# Reading a Nanobody Interface, One Replacement at a Time

## The target and the starting pose

The target was a SnoaL-like domain-containing protein from bacteria. The binder was a nanobody, a single antibody domain that reaches its target mainly through three loops, CDR1, CDR2 and CDR3. Both chains are numbered sequentially from their first residue.

Target sequence: MTKQEFKAMLDTLAADWEQKKYDHAASFFAVDVKYGDPIRYQFTSRPELLAFFRNDEGYDQRTVWHTVLFDQELQIGVVEYTYEGTHRYHGMVLIRISGKEITHWREYQHISPLAWEEFVGVTKF

Starting binder sequence: QVQLQESGGGLVQAGGSLRLSCAASGSTSSIQAMDWDRQAPGKQRELVATILDDGTTFYADSVKGRFTISRDNAKNTVYLQMNSLKPEDTAVYYCNAEVFPTALGGINYWGQGTQVTVSS

Predicted starting complex, target first:
């Protein structure tokens, strides 16, 4: 996957969530994907991840990507984000690609009412 | 799965107090935030108060200084102490638990609601 393809995939994923196109979003993930947060939750297959996506009660949600880094040789991405649903979360996700599919998705996040710019503060770049 | 049960609603005179309770059961270790929301007739549901895992709290401006959210972790129960009640506080009050939001989505569980009516 190229850097441009990686960015386009991320933009499609964010649009899919906002439009509730969960089957299409899940299709970017490997069947045996490892998706989670180190201490909070883990999903170990595309079917499990899709079931999680579909557990939507119809409320508005949106994800914005901020920093997008992708190493084409290693096929590893690092992405900063804001998720907005019932609450606002700011975080970072480490992504591994194989072929055209996401095989690993590991995120770290912090709940905060601050806008992204205030949250990152003097470390903004 | 998380189940939420609210209690403590009722009829009270303006200036009075009520204490709402929300008992959580099931997979409660996965809860990151618990909220009280309210919905008055013909209005959109609004966030009233939030308590996080670490005890941090947030309040809507309309209730700040009058309402207090608290948590008893041993009982998996969240409380809303409502003081100096006003007729505009009349609403159905809902408990919410947010579980495992990801960059790409979150799960919310809601109670059935408890009616609070404040007479003038």
């Amino acid at each position: 996957m190229t850097k441009q393809e990686f960015k386009a995939m991320l933009d499609t994923l964010a649009a899919d969530w906002e439009q509730k196109k969960y089957d299409h979003a899940a299709s970017f993930f490997a069947v045996d994907v490892k998706y989670g947060d180190p201490i909070r939750y883990q999903f170990t297959s595309r079917p499990e991840l899709l079931a999680f996506f579909r557990n939507d009660e119809g409320y508005d949600q949106r994800t914005v990507w901020h920093t997008v880094l992708f190493d084409q040789e290693l096929q590893i991405g690092v992405v900063e984000y804001t998720y907005e649903g019932t609450h606002r979360y700011h975080g970072m996700v480490l992504i591994r690609i194989s072929g055209k599919e996401i095989t690993h998705w590991r995120e770290y996040q912090h709940i905060s009412p601050l806008a992204w710019e205030e949250f990152v503060g003097v470390t903004k770049f | 799965q998380v189940q939420l049960q609210e209690s403590g609603g009722g009829l009270v005179q303006a200036g009075g107090s009520l204490r709402l309770s929300c008992a959580a059961s099931g997979s409660t270790s996965s809860i990151q935030a618990m909220d009280w929301d309210r919905q008055a007739p013909g209005k959109q549901r609004e966030l009233v108060a939030t308590i996080l895992d670490d005890g941090t709290t947030f309040y809507a401006d309309s209730v700040k200084g009058r309402f207090t959210i608290s948590r008893d972790n041993a009982k998996n129960t969240v409380y809303l102490q409502m003081n100096s009640l006003k007729p505009e506080d009349t609403a159905v009050y809902y408990c919410n638990a947010e579980v495992f939001p990801t960059a790409l989505g979150g799960i919310n569980y809601w109670g059935q609601g408890t009616q609070v009516t404040v007479s003038s």

Every structure described here is a computed model, and every verdict on binding is a prediction, not a measurement.

In the starting pose, CDR3 did most of the work. Binder L104 sat among the target's W17, F53, W65 and W105, a strongly aromatic patch. Next to it, A103 made backbone hydrogen bonds to target T63 and E107, and T102 hydrogen-bonded to target Y35. P101 and F100 lay near target Y41. At the edge, CDR1 contributed Q32, which met target R40, and D35, which hydrogen-bonded to target H87. CDR2 added lighter contacts through T50, L52 and F58.

Each round below tried one or two replacements on the running best, the most favored design up to that point. Before reading each verdict, try to guess it from the residue's surroundings.

## CDR1 and the far end of CDR3

Round 1 tested Q32F/G106R. By the model, this design was more likely to bind, and it became the running best. Q32 had hydrogen-bonded to target R40; F32 instead packed against R40, Y89 and I111. G106 had offered only backbone hydrogen bonds to target Y59 and Y83, whereas R106 packed on both and hydrogen-bonded to Y83 and T86. Binder D53 also gained a salt bridge with R40. A plausible reason is that two larger side chains simply covered more of the target, though the round cannot divide the credit between them.

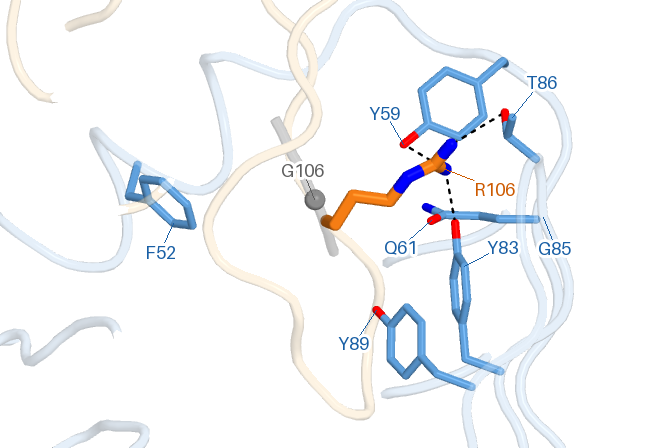
Close-up of G106R near target residues Y59, Y83 and T86, with the old side chain in gray, the new one in orange and the target's residues in blue. Only one of the repeated predictions is pictured each time, with dashes for its possible hydrogen bonds; the discussion ignores those that don't recur across predictions.

## The middle of CDR3

Round 2 tested V99A/T102D. The calculation strongly disfavored the pair, and the running best was kept. V99 had no lasting contact with the target, but T102 hydrogen-bonded to target Y35 and E107 and made a backbone hydrogen bond to Y89. The model could not place the variant with confidence, so its new contacts cannot be read. An acidic side chain close to the acidic E107 may have been unwelcome, but the two replacements were not separated.

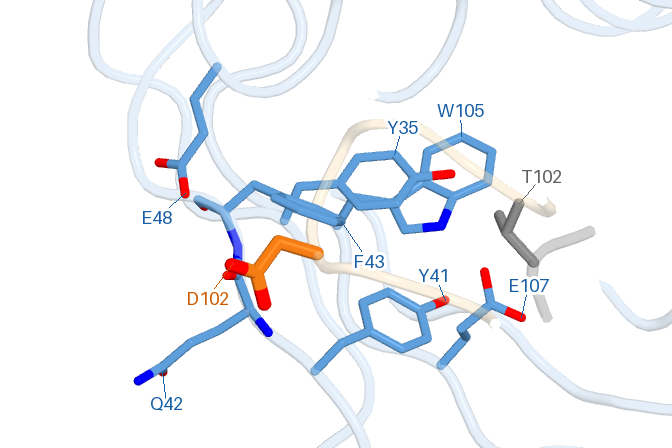
Close-up of T102D, laid onto the earlier design's pose, near target residues Y35 and E107.

Round 3 tested A33L/G105Y. This version was much less likely to bind, by the model, and was set aside. A33, in CDR1, had only grazed target H87, while G105 gave a backbone hydrogen bond to target Y89. No reliable placement emerged for the variant. Glycine has no side chain and tyrosine has a large one, so crowding at 105 is a reasonable suspicion, but A33L could also have contributed.

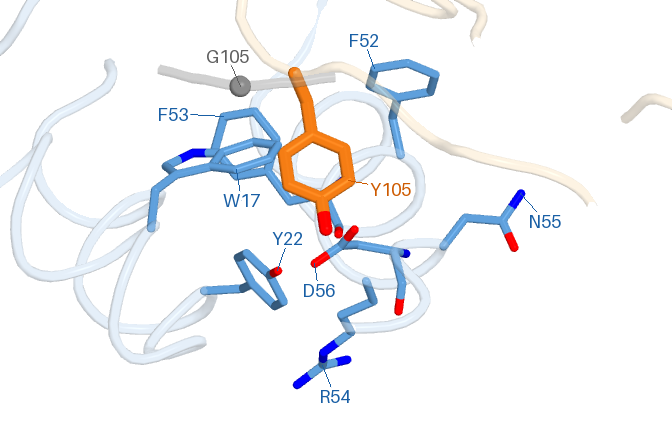
Close-up of G105Y, laid onto the earlier design's pose, near target residues W17, F52 and N55.

Round 4 tested P101L/G105D. Again the verdict was a large drop, and the running best stood. P101 had packed on target R40, Y41, Y89 and Q109, with backbone hydrogen bonds to Y41 and Q109; G105 still had its backbone bond to Y89. With no dependable pose for the variant, the contacts cannot say which change mattered more. Losing proline's rigid ring may have unsettled a stretch of loop that relied on its backbone.

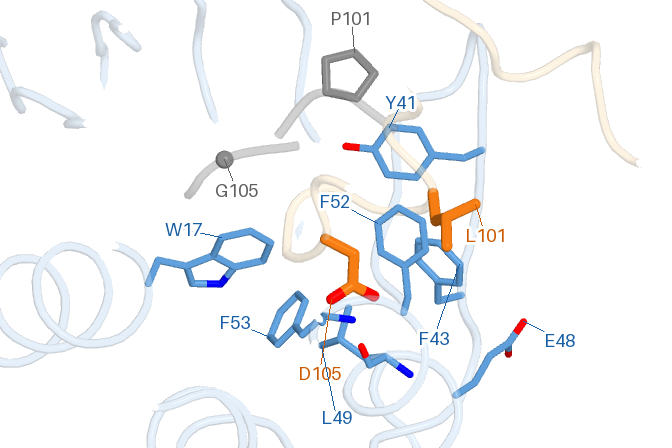
Close-up of P101L and G105D, laid onto the earlier design's pose, near target residues Y41, F52 and F53.

## Where CDR1 meets CDR3

Round 5 tested A33V/T102S. The calculation favored this design over its parent, and both replacements were carried forward. V33 now packed on target Y89, where A33 had made almost no contact. S102 kept the hydrogen bonds to target Y35 and E107 and packed on F52, although the backbone bond to Y89 was gone. Nearby, binder E98 exchanged a hydrogen bond to H87 for one to Y89. The modest extra bulk of valine may have helped, while serine preserved the hydroxyl at 102; the gain belongs to the pair.

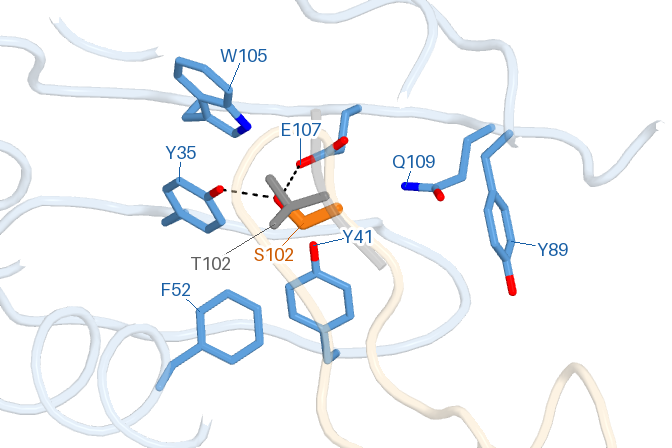
Close-up of T102S near target residues Y35, F52 and E107.

## The aromatic patch under CDR3

Round 6 tested A103D alone. It was heavily disfavored by the calculation, and the running best did not change. A103 had packed on target W65 and Y81 while its backbone hydrogen-bonded to T63 and E107. The variant had no trustworthy pose. The likely problem is a negative charge placed against two aromatic rings and close to the acidic E107.

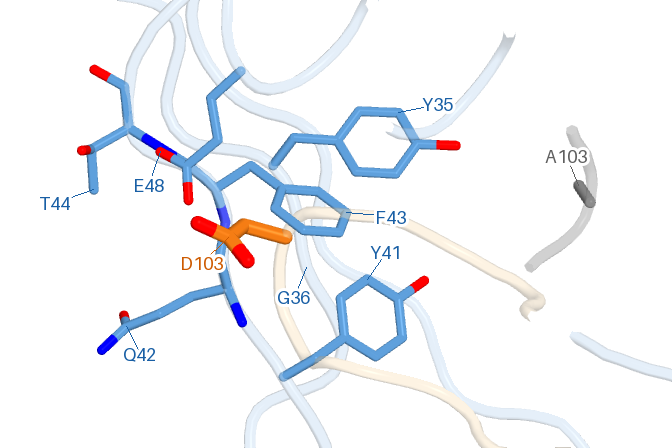
Close-up of A103D, laid onto the earlier design's pose, near target residues Y35, Y41 and F43.

Round 7 tested L104I alone. Despite how alike the two residues are, the model rated the variant much less likely to bind, and it was dropped. L104 had packed on target L13, W17, F29, F53 and W105, with a backbone hydrogen bond to W17. I104 kept W17 and F53 and added Y35, but lost L13, F29, W105 and the backbone bond. Since both side chains are greasy and equal in size, shape is the probable difference: isoleucine branches closer to the backbone.

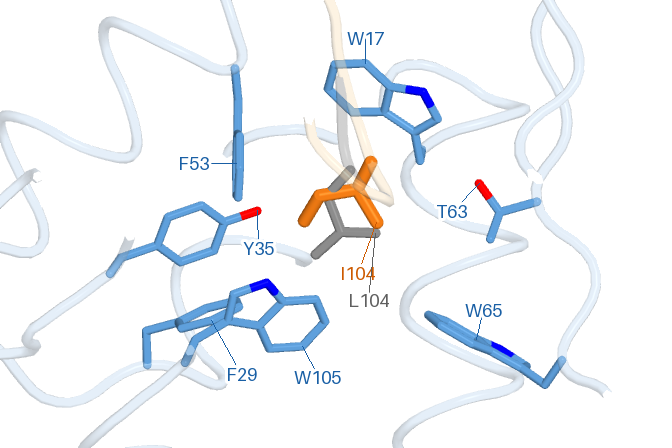
Close-up of L104I near target residues W17, F29, F53 and W105.

## The CDR1 side of the interface

Round 8 tested V33E/D35E. The prediction fell sharply, and the running best remained in place. V33 had packed on target Y89, and D35 had both packed on and hydrogen-bonded to target H87. Neither new glutamate could be placed with confidence. E33 put a charge where a greasy side chain had been, while E35 kept the charge but was longer; either could have caused the loss.

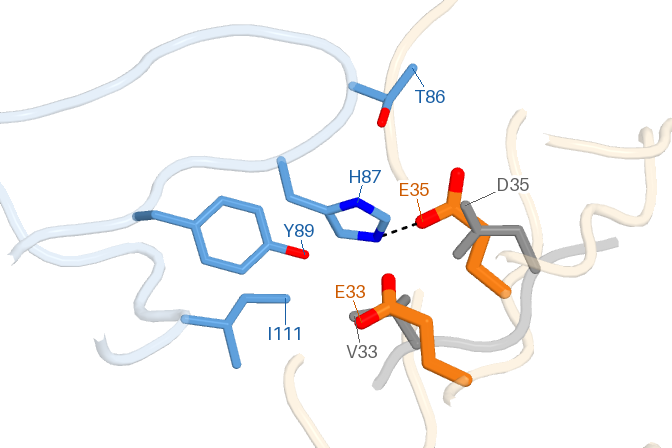
Close-up of V33E and D35E near target residues H87 and Y89.

## The end of CDR3 and its neighbors

Round 9 tested I107N alone. By the model, the design became more likely to bind, and N107 joined the running best. I107 had packed on target F52 and N55. N107 held both contacts, and its side chain added hydrogen bonds to the backbone of those same residues. Binder Y109 also gained a hydrogen bond to N55. Here a polar side chain probably suited the exposed polar groups better than a greasy one.

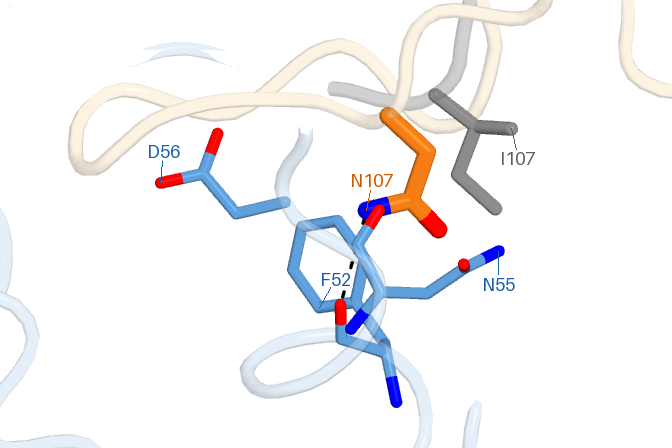
Close-up of I107N near target residues F52 and N55.

Round 10 tested F58S/F100V. The calculation favored this pair by a wide margin, and it became the running best. F58, in CDR2, had packed on target I111, a contact that F32 took up once S58 had let go of the target. F100 had packed on target Y41, F43 and F52; V100 settled instead against R40, Y41, Y89 and Q109. The backbones of S30 and I31 gained hydrogen bonds to R40, while P101 lost its contacts with R40 and Y41. One inference is that smaller side chains let the loops settle differently, but the two changes were never tested apart.

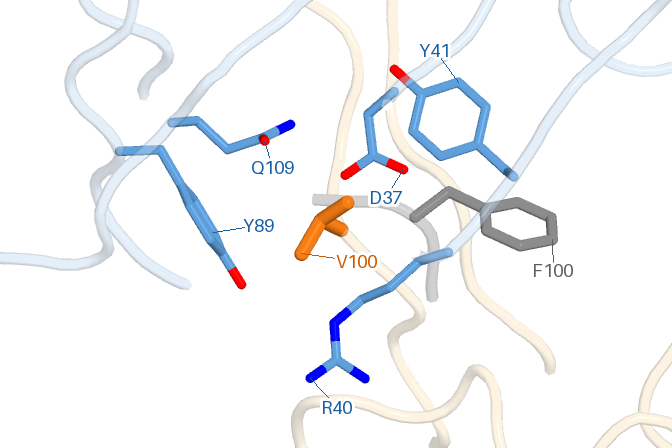
Close-up of F100V, with the old binder laid onto the new pose, near target residues R40, Y41, Y89 and Q109.

## CDR2, the aromatic patch and the CDR3 arginine

Round 11 tested L52D/L104V. This was a steep loss by the model's reckoning, and neither replacement was kept. L52 had packed on target I111, and L104 on L13, F29, F53, W65 and W105. The variant lacked a confident pose. Aspartate brought charge to a greasy contact, and valine is smaller than leucine, so both changes are suspects.

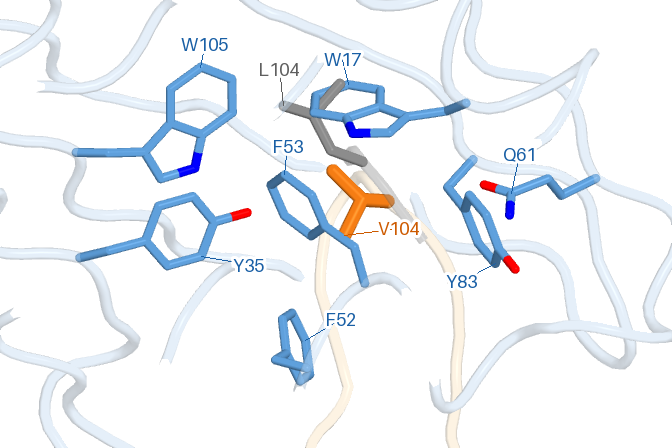
Close-up of L104V near target residues W17, F53 and W105.

Round 12 tested R106S/Y109R. The pair was strongly disfavored by the calculation, leaving the running best as it was. By this point R106 had a salt bridge with target D56, packing on D56, E57, G58 and Q61, and hydrogen bonds involving Y59 and Q61. S106 kept only faint contacts. R109 did pack on N55, which Y109 had merely grazed. Losing the positive charge beside D56 is the likeliest cost, though this round alone could not prove it.

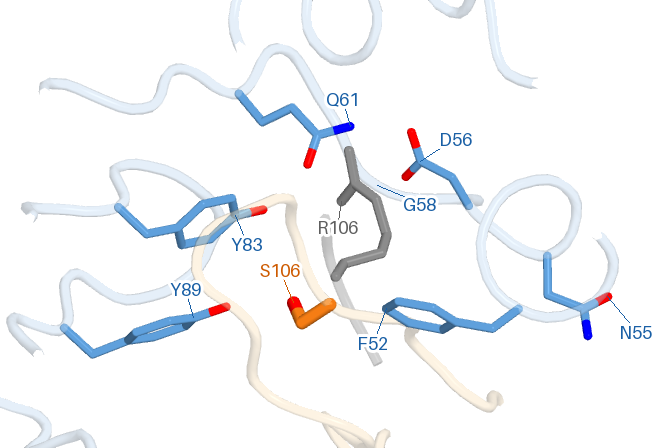
Close-up of R106S near target residues D56, G58 and Q61.

## Returning to positions 102, 106 and 104

Round 13 tested S102R alone. The model considered it far less likely to bind, and S102 stayed. That serine had hydrogen-bonded to target Y35 and E107 and packed on Y35 and F52. No confident placement was found for the arginine. Its charge is opposite to that of E107, so charge alone does not account for the result; its much greater size might.

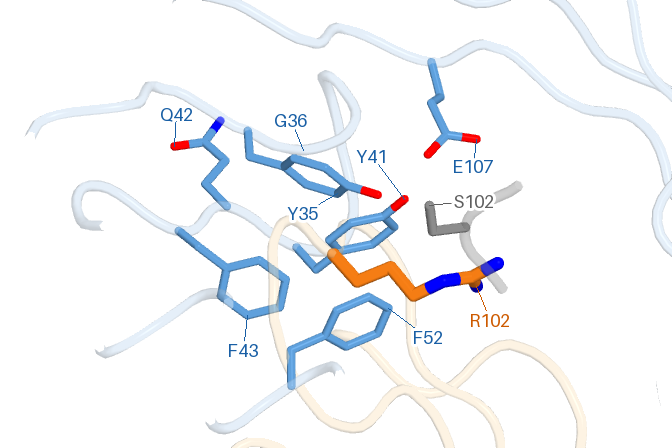
Close-up of S102R, laid onto the earlier design's pose, near target residues Y35, F52 and E107.

Round 14 tested R106S alone. The predicted loss was again large, and R106 was retained. The salt bridge to D56 and the contacts with E57, G58, Y59 and Q61 disappeared, leaving S106 just brushing F52, N55 and Y83. The backbone hydrogen bonds from S30 and I31 to R40 were lost too. With Y109 untouched, this round showed that removing the arginine was enough to produce a large predicted drop.

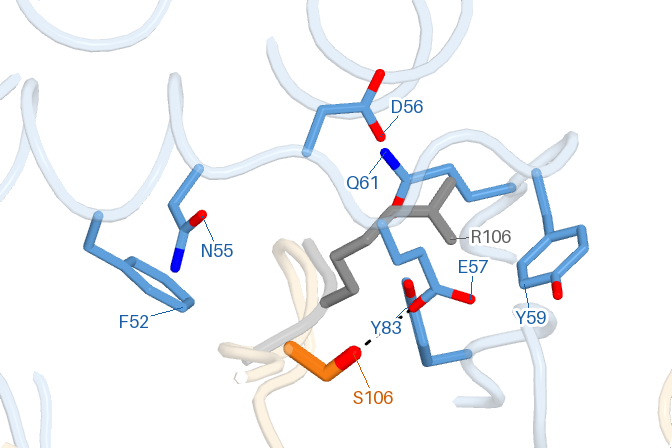
Close-up of R106S near target residues D56, E57, Y59 and Q61.

Round 15 tested V100I/R106E. The calculation came down firmly against it, and the running best was unchanged. E106 left the D56 region and instead packed on target Y83 and T86, hydrogen-bonding to T86. I100 moved from R40, Y89 and Q109 to F43 and F52, keeping Y41. Reversing the charge near D56 and E57 probably hurt, but the share due to V100I is unknown.

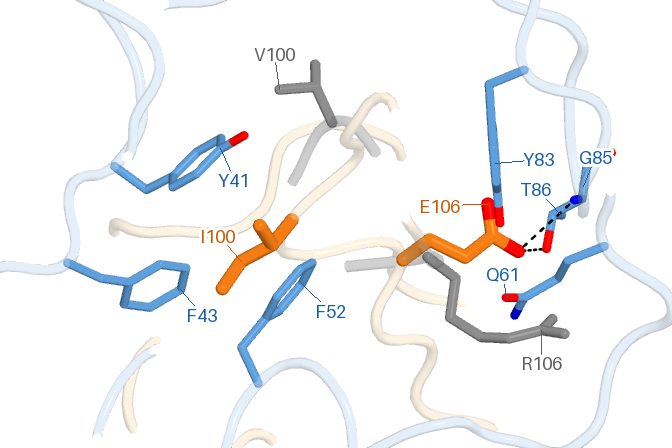
Close-up of R106E and V100I near target residues Y41, F43, F52, Y83 and T86.

Round 16 tested L104H alone. It was much less likely to bind, by the model, so L104 was kept. The leucine's broad contact with the aromatic patch had no readable successor, because the variant's pose was not dependable. Histidine is more polar than leucine, which probably made it a poor substitute in such greasy surroundings.

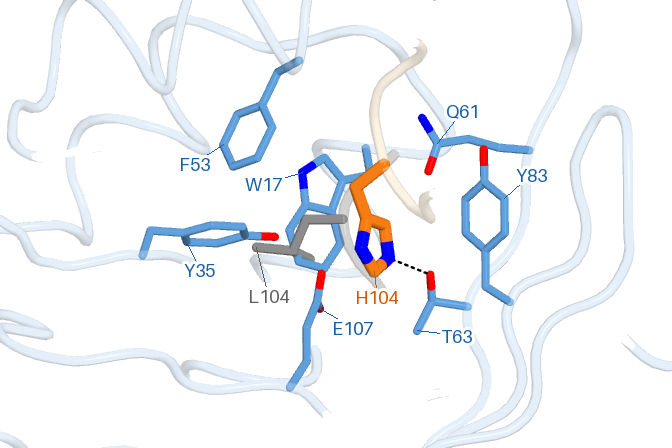
Close-up of L104H near target residues W17, Y35 and F53.

Round 17 tested S102N alone. The calculation disfavored it by a wide margin, and the running best held. Asparagine is uncharged and can hydrogen-bond, yet the model found no confident pose for it next to Y35, E107 and F52. It is bulkier than serine, so the space at 102 may be tight.

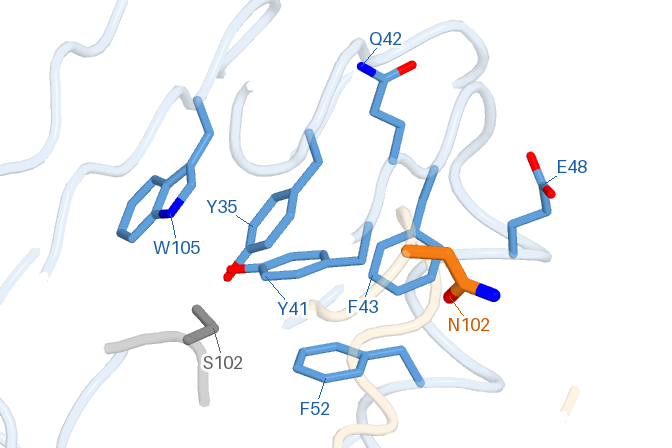
Close-up of S102N, laid onto the earlier design's pose, near target residues Y35 and F52.

## The overall best design

The overall best was the design reached in round 10. It carried Q32F, A33V, F58S, F100V, T102S, G106R and I107N, and was predicted to bind far better than the starting design.

Overall best binder sequence: QVQLQESGGGLVQAGGSLRLSCAASGSTSSIFVMDWDRQAPGKQRELVATILDDGTTSYADSVKGRFTISRDNAKNTVYLQMNSLKPEDTAVYYCNAEVVPSALGRNNYWGQGTQVTVSS

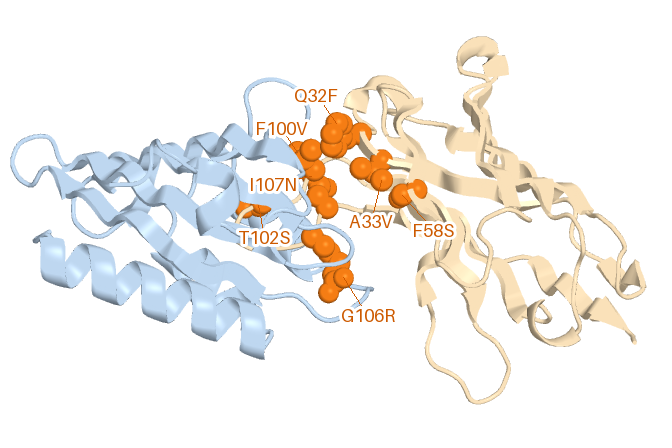
The whole final complex, with the target in pale blue, the binder in pale orange and the side chains that differ from the start as orange spheres.

## What this target wants from a binder

The predictions favor a CDR3 that fills the target's aromatic patch precisely. At 104 they favor leucine: isoleucine and histidine each lost heavily alone, and valine lost alongside L52D. At 103, a small, uncharged alanine is the safer choice, since aspartate was the only alternative tried and fared badly.

Position 102 appears to want a compact hydroxyl side chain near target Y35 and E107. Threonine and serine both belonged to favored designs, while arginine and asparagine failed alone and aspartate failed in a pair. Adding charge or bulk there looks risky.

At 106, the predictions favor arginine facing the acidic stretch around target D56 and E57. Serine alone cost a great deal, and glutamate did poorly in a pair. At 107, asparagine was favored over isoleucine, consistent with a polar edge near target F52 and N55.

Other lessons are more tentative because the changes came together. Phenylalanine at 32, valine at 33, and the smaller residues at 58 and 100 all arrived in favored pairs. P101, G105, D35 and L52 were changed only in pairs that lost, so keeping them is prudent rather than proven essential. Overall, the predictions favor greasy side chains of the right shape at the center, a positive charge by the acidic edge, and caution about placing acids or bulk within the middle of CDR3.